# Molecular recognition of a DeoR/GlpR family regulator by a minibinder

A phenylalanine on a β-strand is the landmark of this site, with side chains from both a strand and a helix of the starting minibinder gathered around it. The target is a DeoR/GlpR family DNA-binding transcription regulator from Paenibacillaceae, possibly just one domain of it, and the binder has 91 residues. Every structure and every effect on binding described here is predicted by computation, not measured.

Target sequence: MTNALNIASELASKQIPTIMTGGMLLESTHSLVGPIAAQSLSGMAFDRAFLGATGLSEEHGFSNSNLYEAEIKRIAIRQAKETTIVLDRTKFGARVLVSFAGLPDVDRIVTDLPPDGELARACAEAGVKIEAAE

Starting binder: HETEEIIRRFLRRDRVLFVGREQNRLIAAALKMLAKEADEHESEDDYLRFEIAFASELIANAKAHPKYFSPEQVERRENVRRELEAELAAR

In silico complex, binder last:
């Protein structure tokens, strides 16, 4: 299941059956949000969720530039047994408009370059597994 | 194509949710890692035991770091473990 047009397009090109949440399409993010999307997710249970983030900081956790998308991400975390955040290294140390999760709320991070310094220590203390993508 | 088949089998087995816009390359890498982790086990029972052990490790870490984990966050992780244990017991 997904709310993102780019992910739905990729899965369709690989002929993987995919459910979209429905809802209001945000022009800026090309993702579906709002009460229809929220209700679609709230009635389901998932084994795994993969979420993007616009920023990650030690103090403020994972953040998003859009309030509506942040709400959908909060619901996804509640409805999934395991949460993986996917973000590139440019997001480390960034904080944008609204936080949707702290480090203790997620289980894994997949990134192109693992963080260092205080952020790396915070992830380790929260038990978050950091995976490097090639 | 073996990697692609492992991913398809994983997506048929697990109920997977994707939320938000992110690079397709990173999403694909994350799927590949988790699908291979699941495929490395001899049976679904063995994979469930691995997941229960992983959940137990996370619970122990959360209890050891109370300044980072609220009681609600610990309870969430305990609920996940209970669901996995029930799933294994039902098999």
């Amino acid at each position: 299941m997904t709310n993102a047009l780019n992910i739905a397009s990729e899965l369709a090109s690989k002929q993987i059956p995919t459910i979209m949440t429905g809802g209001m399409l945000l022009e800026s993010t090309h993702s579906l949000v709002g009460p229809i999307a929220a209700q679609s997710l709230s009635g389901m249970a998932f084994d795994r969720a993969f979420l993007g983030a616009t920023g990650l900081s030690e103090e403020h956790g994972f953040s998003n530039s859009n309030l509506y998308e942040a709400e959908i991400k909060r619901i996804a975390i509640r409805q999934a047994k395991e949460t993986t955040i996917v973000l590139d290294r440019t997001k480390f140390g960034a904080r944008v408009l609204v936080s949707f999760a702290g480090l203790p709320d997620v289980d894994r991070i997949v990134t192109d370059l693992p963080p260092d310094g205080e952020l790396a220590r915070a992830c380790a203390e929260a038990g978050v597994k950091i995976e490097a993508a090639e | 194509h073996e990697t692609e088949e492992i991913i398809r089998r994983f997506l048929r087995r697990d109920r997977v949710l994707f939320v938000g816009r992110e690079q397709n390359r990173l999403i694909a890498a994350a799927l590949k890692m988790l699908a291979k982790e699941a495929d490395e086990h001899e049976s679904e029972d063995d994979y469930l035991r691995f997941e229960i052990a992983f959940a137990s490790e996370l619970i122990a870490n959360a209890k050891a770091h109370p300044k980072y984990f609220s009681p609600e966050q610990v309870e969430r992780r305990e609920n996940v473990r209970r669901e996995l244990e029930a799933e294994l017991a039902a098999r």

The landmark is target F50. Binder residues 15 to 19 run alongside it, making backbone hydrogen bonds to target D47, R48, F50 and G52 on one side and to the target's N-terminus on the other. The binder's second helix lies across target F50, V86 and V110, while its third and fourth helices reach the region around target E125, P104 and K81. All replacements are in the binder, and each step is made on, and compared with, the best design so far.

Step 1. Y68R is predicted to be advantageous. The tyrosine, in a binder loop, rests against target E125 and forms a hydrogen bond with it. Arginine keeps the close contact and makes a salt bridge instead. A positive charge is a natural partner for this carboxylate, which probably accounts for the gain. R68 is carried forward.

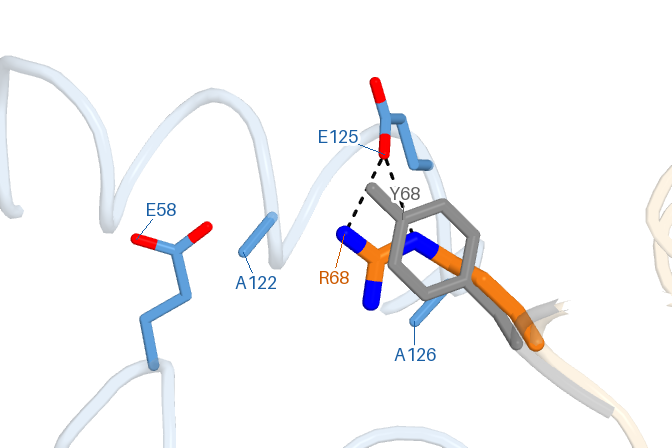
Y68R near target E125 and A126, with the old side chain in gray, the new one in orange and target residues in blue. In every panel, a dashed line is a polar contact in that particular model; the text counts only contacts that most of the models share.

Step 2. Q73I ranks worse. In the binder's fourth helix, glutamine lies against target P104 and makes a hydrogen bond to target D105, a bond that an isoleucine side chain cannot form. The variant has no reliably predicted pose, so this explanation rests on chemistry alone. Q73 stays.

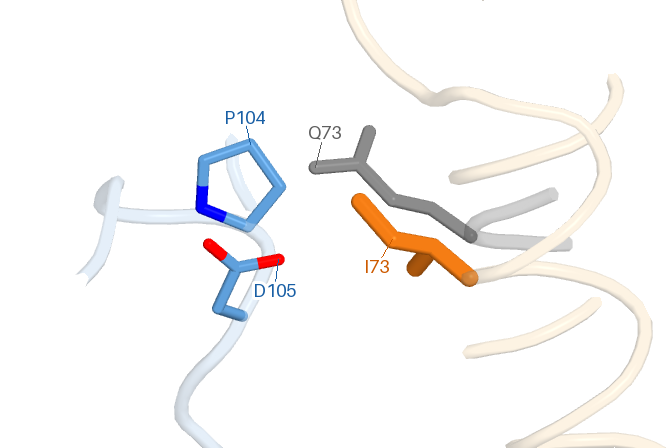
Q73I beside target P104 and D105.

Step 3. With D14Y, computed binding goes up. The aspartate, in the loop before the binder's strand, has a salt bridge to target R48 but also sits close to the like charge of target D47. Tyrosine gives up the bridge and keeps contact with D47, while binder R15 and V16 gain contacts with target A45 and R48, respectively. Relief of the repulsion seems to outweigh the lost ion pair. Y14 is kept.

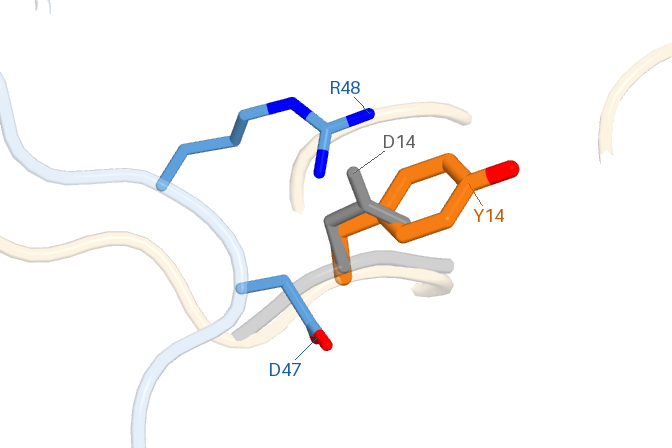
D14Y beside target D47 and R48.

Step 4. E4I+Y14L is predicted to destabilize the complex severely. Binder E4, in the first helix, only grazes target K14, whereas binder Y14 lies against target D47. No dependable pose emerges for the variant. Losing the aromatic ring is a plausible cause, but the effects of the two replacements cannot be separated, and neither is kept.

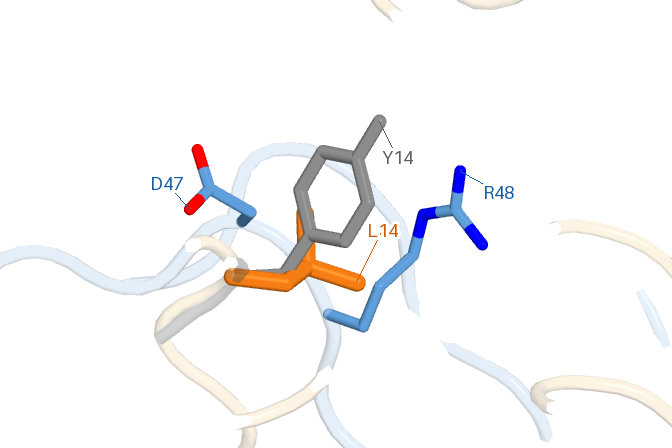
Y14L beside target D47 and R48.

Step 5. L31P is far inferior by the score. Both leucine and proline touch target F50 from the binder's second helix, but binder R8 loses contact with target K14, and binder F10 and V16 with target R48. Proline lacks the amide hydrogen that a helix needs, so a distortion passed on to other parts of the interface is a reasonable inference. L31 remains.

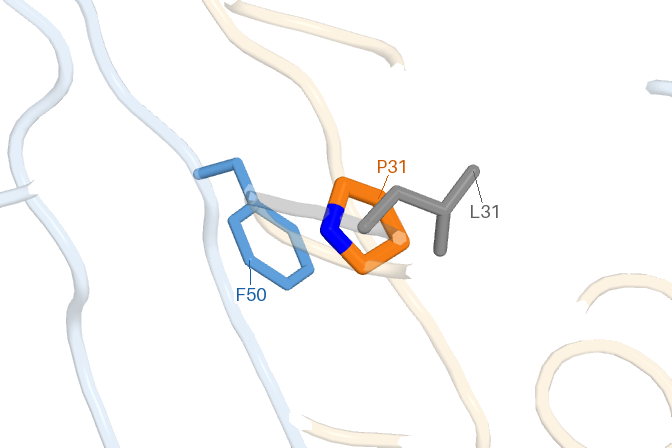
L31P next to target F50.

Step 6. R15Y+Q73I ranks far worse. Binder R15, at the entrance to the strand, lies along target A45, F46 and D47, forms a salt bridge with D47 and makes backbone hydrogen bonds to D47 and R48. Binder Q73 bonds to target D105. The variant cannot be placed with confidence. Q73I was already unfavorable alone, so the share due to tyrosine is uncertain. Both replacements are dropped.

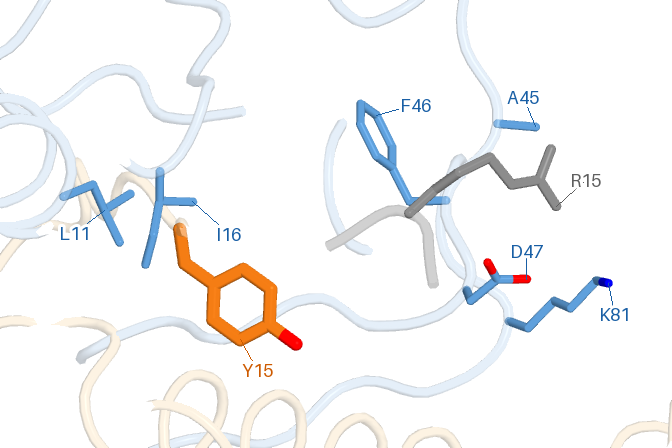
R15Y, laid onto the earlier design's pose, near target A45, F46, D47 and K81.

Step 7. R15H is predicted to be tolerated, ranking about the same. Histidine loses the salt bridge to target D47 and the contacts with A45, but it also removes a positive charge from the vicinity of target K81. Contact with target F46 and the backbone bonds to D47 and R48 survive. This suggests that the main chain matters more here than the charge. With no gain from the change, R15 is retained.

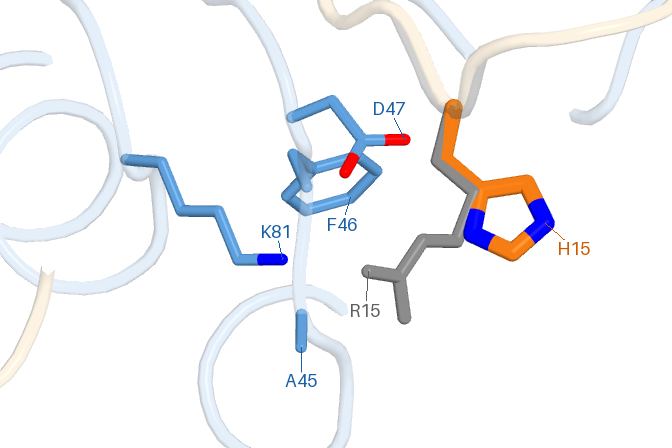
R15H among target A45, F46, D47 and K81.

Step 8. With L17Y+R25E, computed binding goes down sharply. Leucine on the binder's strand fits among target M1, L41, F46, A49 and A76, a largely nonpolar pocket. Tyrosine reaches target T2 and T21 but loses A49, and the neighboring binder F18 loses its backbone bond to target N3. In the second helix, R25E removes a hydrogen bond to the backbone of target E134 and leaves no lasting contact. A crowded pocket, the charge reversal or both could be responsible, and the pair is discarded.

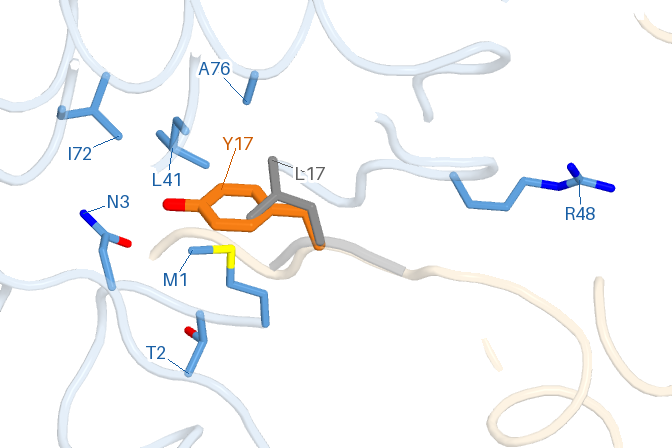
L17Y among target M1, N3, L41 and A76.

Step 9. R21G+F54W is predicted to stabilize the complex. In the loop after the binder's strand, arginine touches target T29, whereas glycine makes a backbone hydrogen bond to target N6. Binder E22 and Q23 also gain contacts with target G52 and D88. In the third helix, phenylalanine touches only target K129, while the larger tryptophan adds E82 and R108. A more adaptable loop and a broader ring may each help, though neither is tested alone. Both are carried forward.

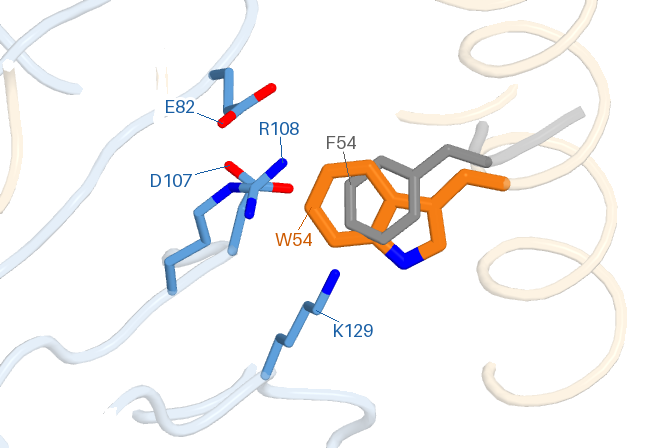
F54W near target E82, R108 and K129.

Step 10. Q73I, now on the updated design, is inferior by the score. This time a pose is available: isoleucine touches target P104, but the hydrogen bond to target D105 is gone. Binder W54 also loses the contacts it had gained, and binder E37 loses a salt bridge to target K129. Together with step 2, this suggests that nonpolar contact is a poor substitute for a polar partner to D105. Q73 stays.

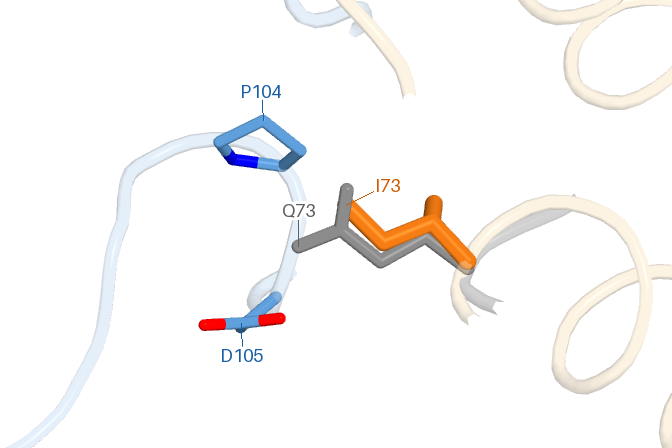
Q73I beside target P104 and D105.

Step 11. N24Y+M33I ranks better. Both positions lie in the binder's second helix. At 24, a hydrogen bond from asparagine to target N6 gives way to a tyrosine resting on target E10, and nearby binder I27 gains contact with target I7. At 33, isoleucine touches target V110 and E131, just as methionine does. The visible gains cluster around position 24, but a better fit of the branched isoleucine may also contribute. Both replacements are kept.

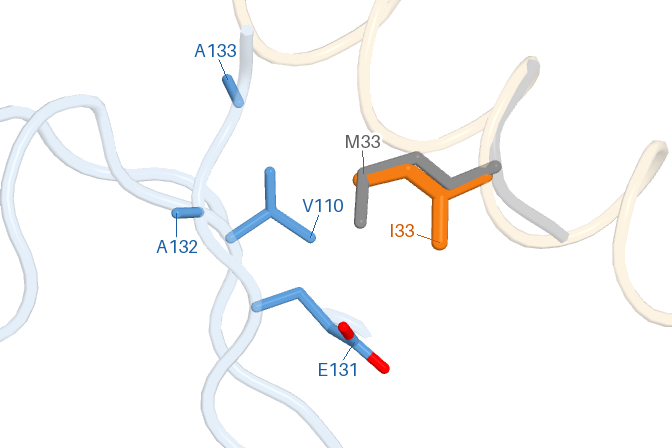
M33I near target V110, E131, A132 and A133.

Step 12. Y24R leaves computed binding essentially unchanged. The ring's contact with target E10 is exchanged for a salt bridge to the same residue. This edge of the site apparently accepts either kind of interaction, so a new ion pair is not automatically a gain. The best design so far keeps Y24.

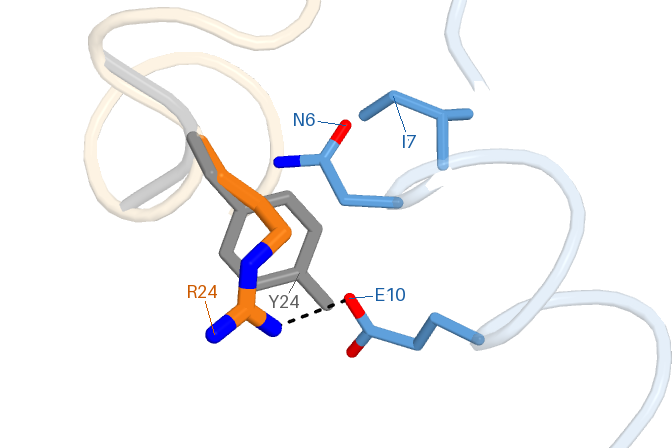
Y24R near target N6, I7 and E10.

Step 13. K67E is predicted to be damaging. Neither side chain makes a persistent contact with the target from this binder loop, so direct contacts do not explain the result. Elsewhere, binder E22 loses a salt bridge to target K73, and binder R76 loses hydrogen bonds to the backbone of target I77 and A80. The effect may be indirect, through overall charge or loop shape. K67 is retained.

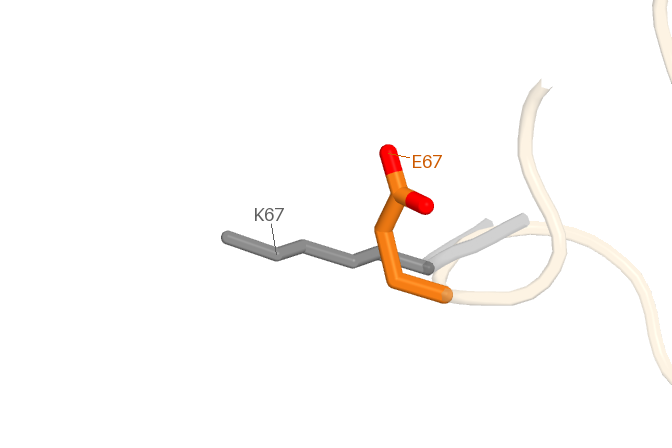
K67E, with no target residue close enough to be drawn.

Step 14. L31F ranks worse. Phenylalanine touches target F50 as leucine does, and no contact is lost, so the contacts give no clear reason. The larger, rigid ring may fit less well between helix and sheet. Like proline in step 5, it shows that merely touching F50 is not enough. L31 stays.

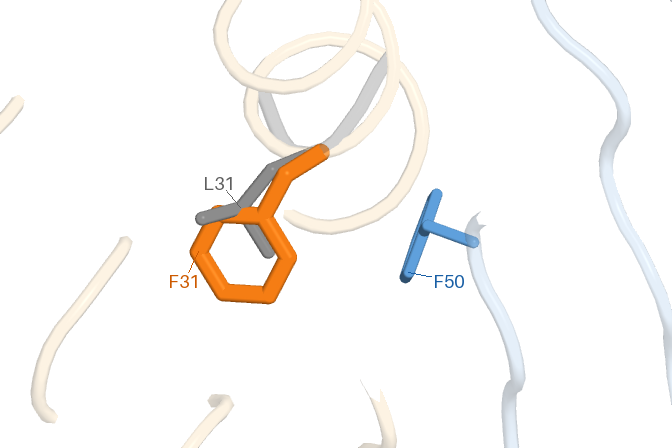
L31F next to target F50.

Step 15. Y14I+F69Y is predicted to destabilize the complex greatly. Isoleucine keeps contact with target D47 and adds R48. In the loop before the binder's fourth helix, tyrosine keeps the phenylalanine's contacts with target P104 and A126 and adds a hydrogen bond to the A126 backbone. Against these local gains, binder F10, R15 and R77 lose interactions with target R48, A45 and V106, respectively. Either replacement might unsettle its surroundings, and neither is adopted.

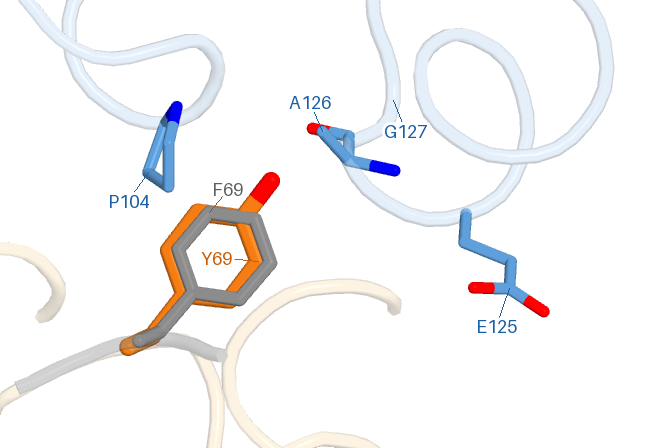
F69Y near target P104, E125, A126 and G127.

Step 16. L31F+I33E is far inferior by the score. F31 still touches target F50, but glutamate at 33 loses the contacts that isoleucine makes with target V110 and E131, and binder L34 loses target R108. The drop is larger than for L31F alone, which points to an added cost from I33E. A carboxylate is poorly suited to a spot between a valine and another glutamate. Both replacements are rejected.

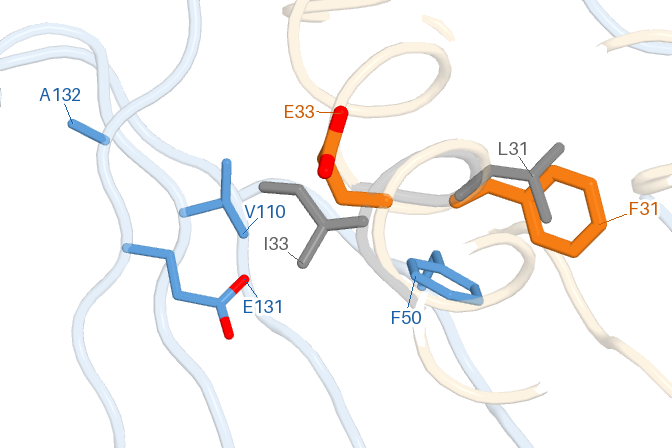
I33E and L31F near target F50, V110, E131 and A132.

Step 17. L34V is predicted to be tolerated, with no real change in rank. The shorter valine still reaches target F50 and R108 from the second helix, which suggests some latitude in size for a nonpolar residue here. L34 is retained.

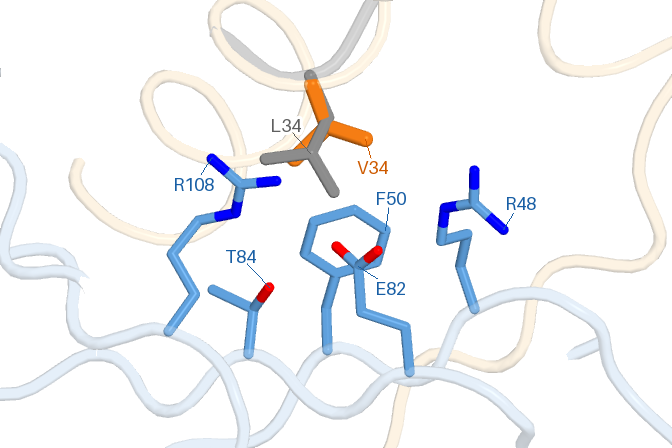
L34V near target F50, T84 and R108.

The best design overall is the one from step 11, carrying D14Y+R21G+N24Y+M33I+F54W+Y68R. It ranks far better than the start, and its interface is predicted with confidence.

Final binder: HETEEIIRRFLRRYRVLFVGGEQYRLIAAALKILAKEADEHESEDDYLRFEIAWASELIANAKAHPKRFSPEQVERRENVRRELEAELAAR

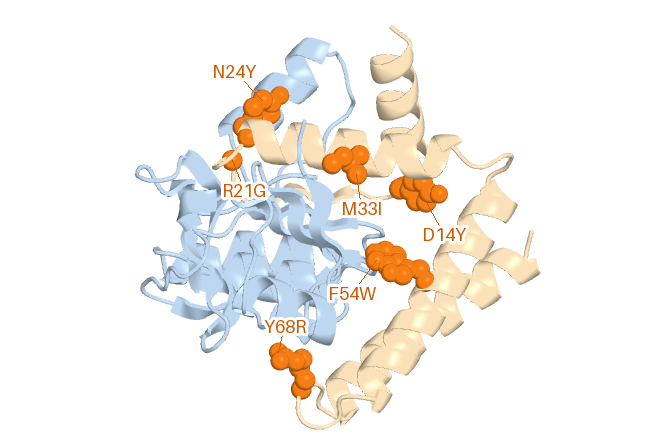
The final complex, with the target in pale blue, the binder in pale orange and the side chains that differ from the start as orange spheres.

For this target, the predictions favor a binder strand that pairs through its backbone with target D47 to F50 and with the N-terminus, supported by nonpolar side chains. Binder L17 occupies the pocket by target L41 and F46, while V16, F18, L31 and L34 surround target F50. Leucine is the preferred residue tested at 31, valine also serves at 34, and a nonpolar residue at 33 suits target V110.

Around this core, the predictions favor arginine at 68 for target E125, glutamine at 73 for target D105, and tyrosine at 14 against target D47. G21 with W54, and Y24 with I33, are favored as pairs. Position 15 accepts arginine or histidine, and position 24 tyrosine or arginine. The models argue against acidic residues at 14, 33 and 67, proline or phenylalanine at 31, and isoleucine at 73. Tyrosine at 15, 17 or 69 and aliphatic residues at 14 call for caution, although they are disfavored only in combination with other replacements.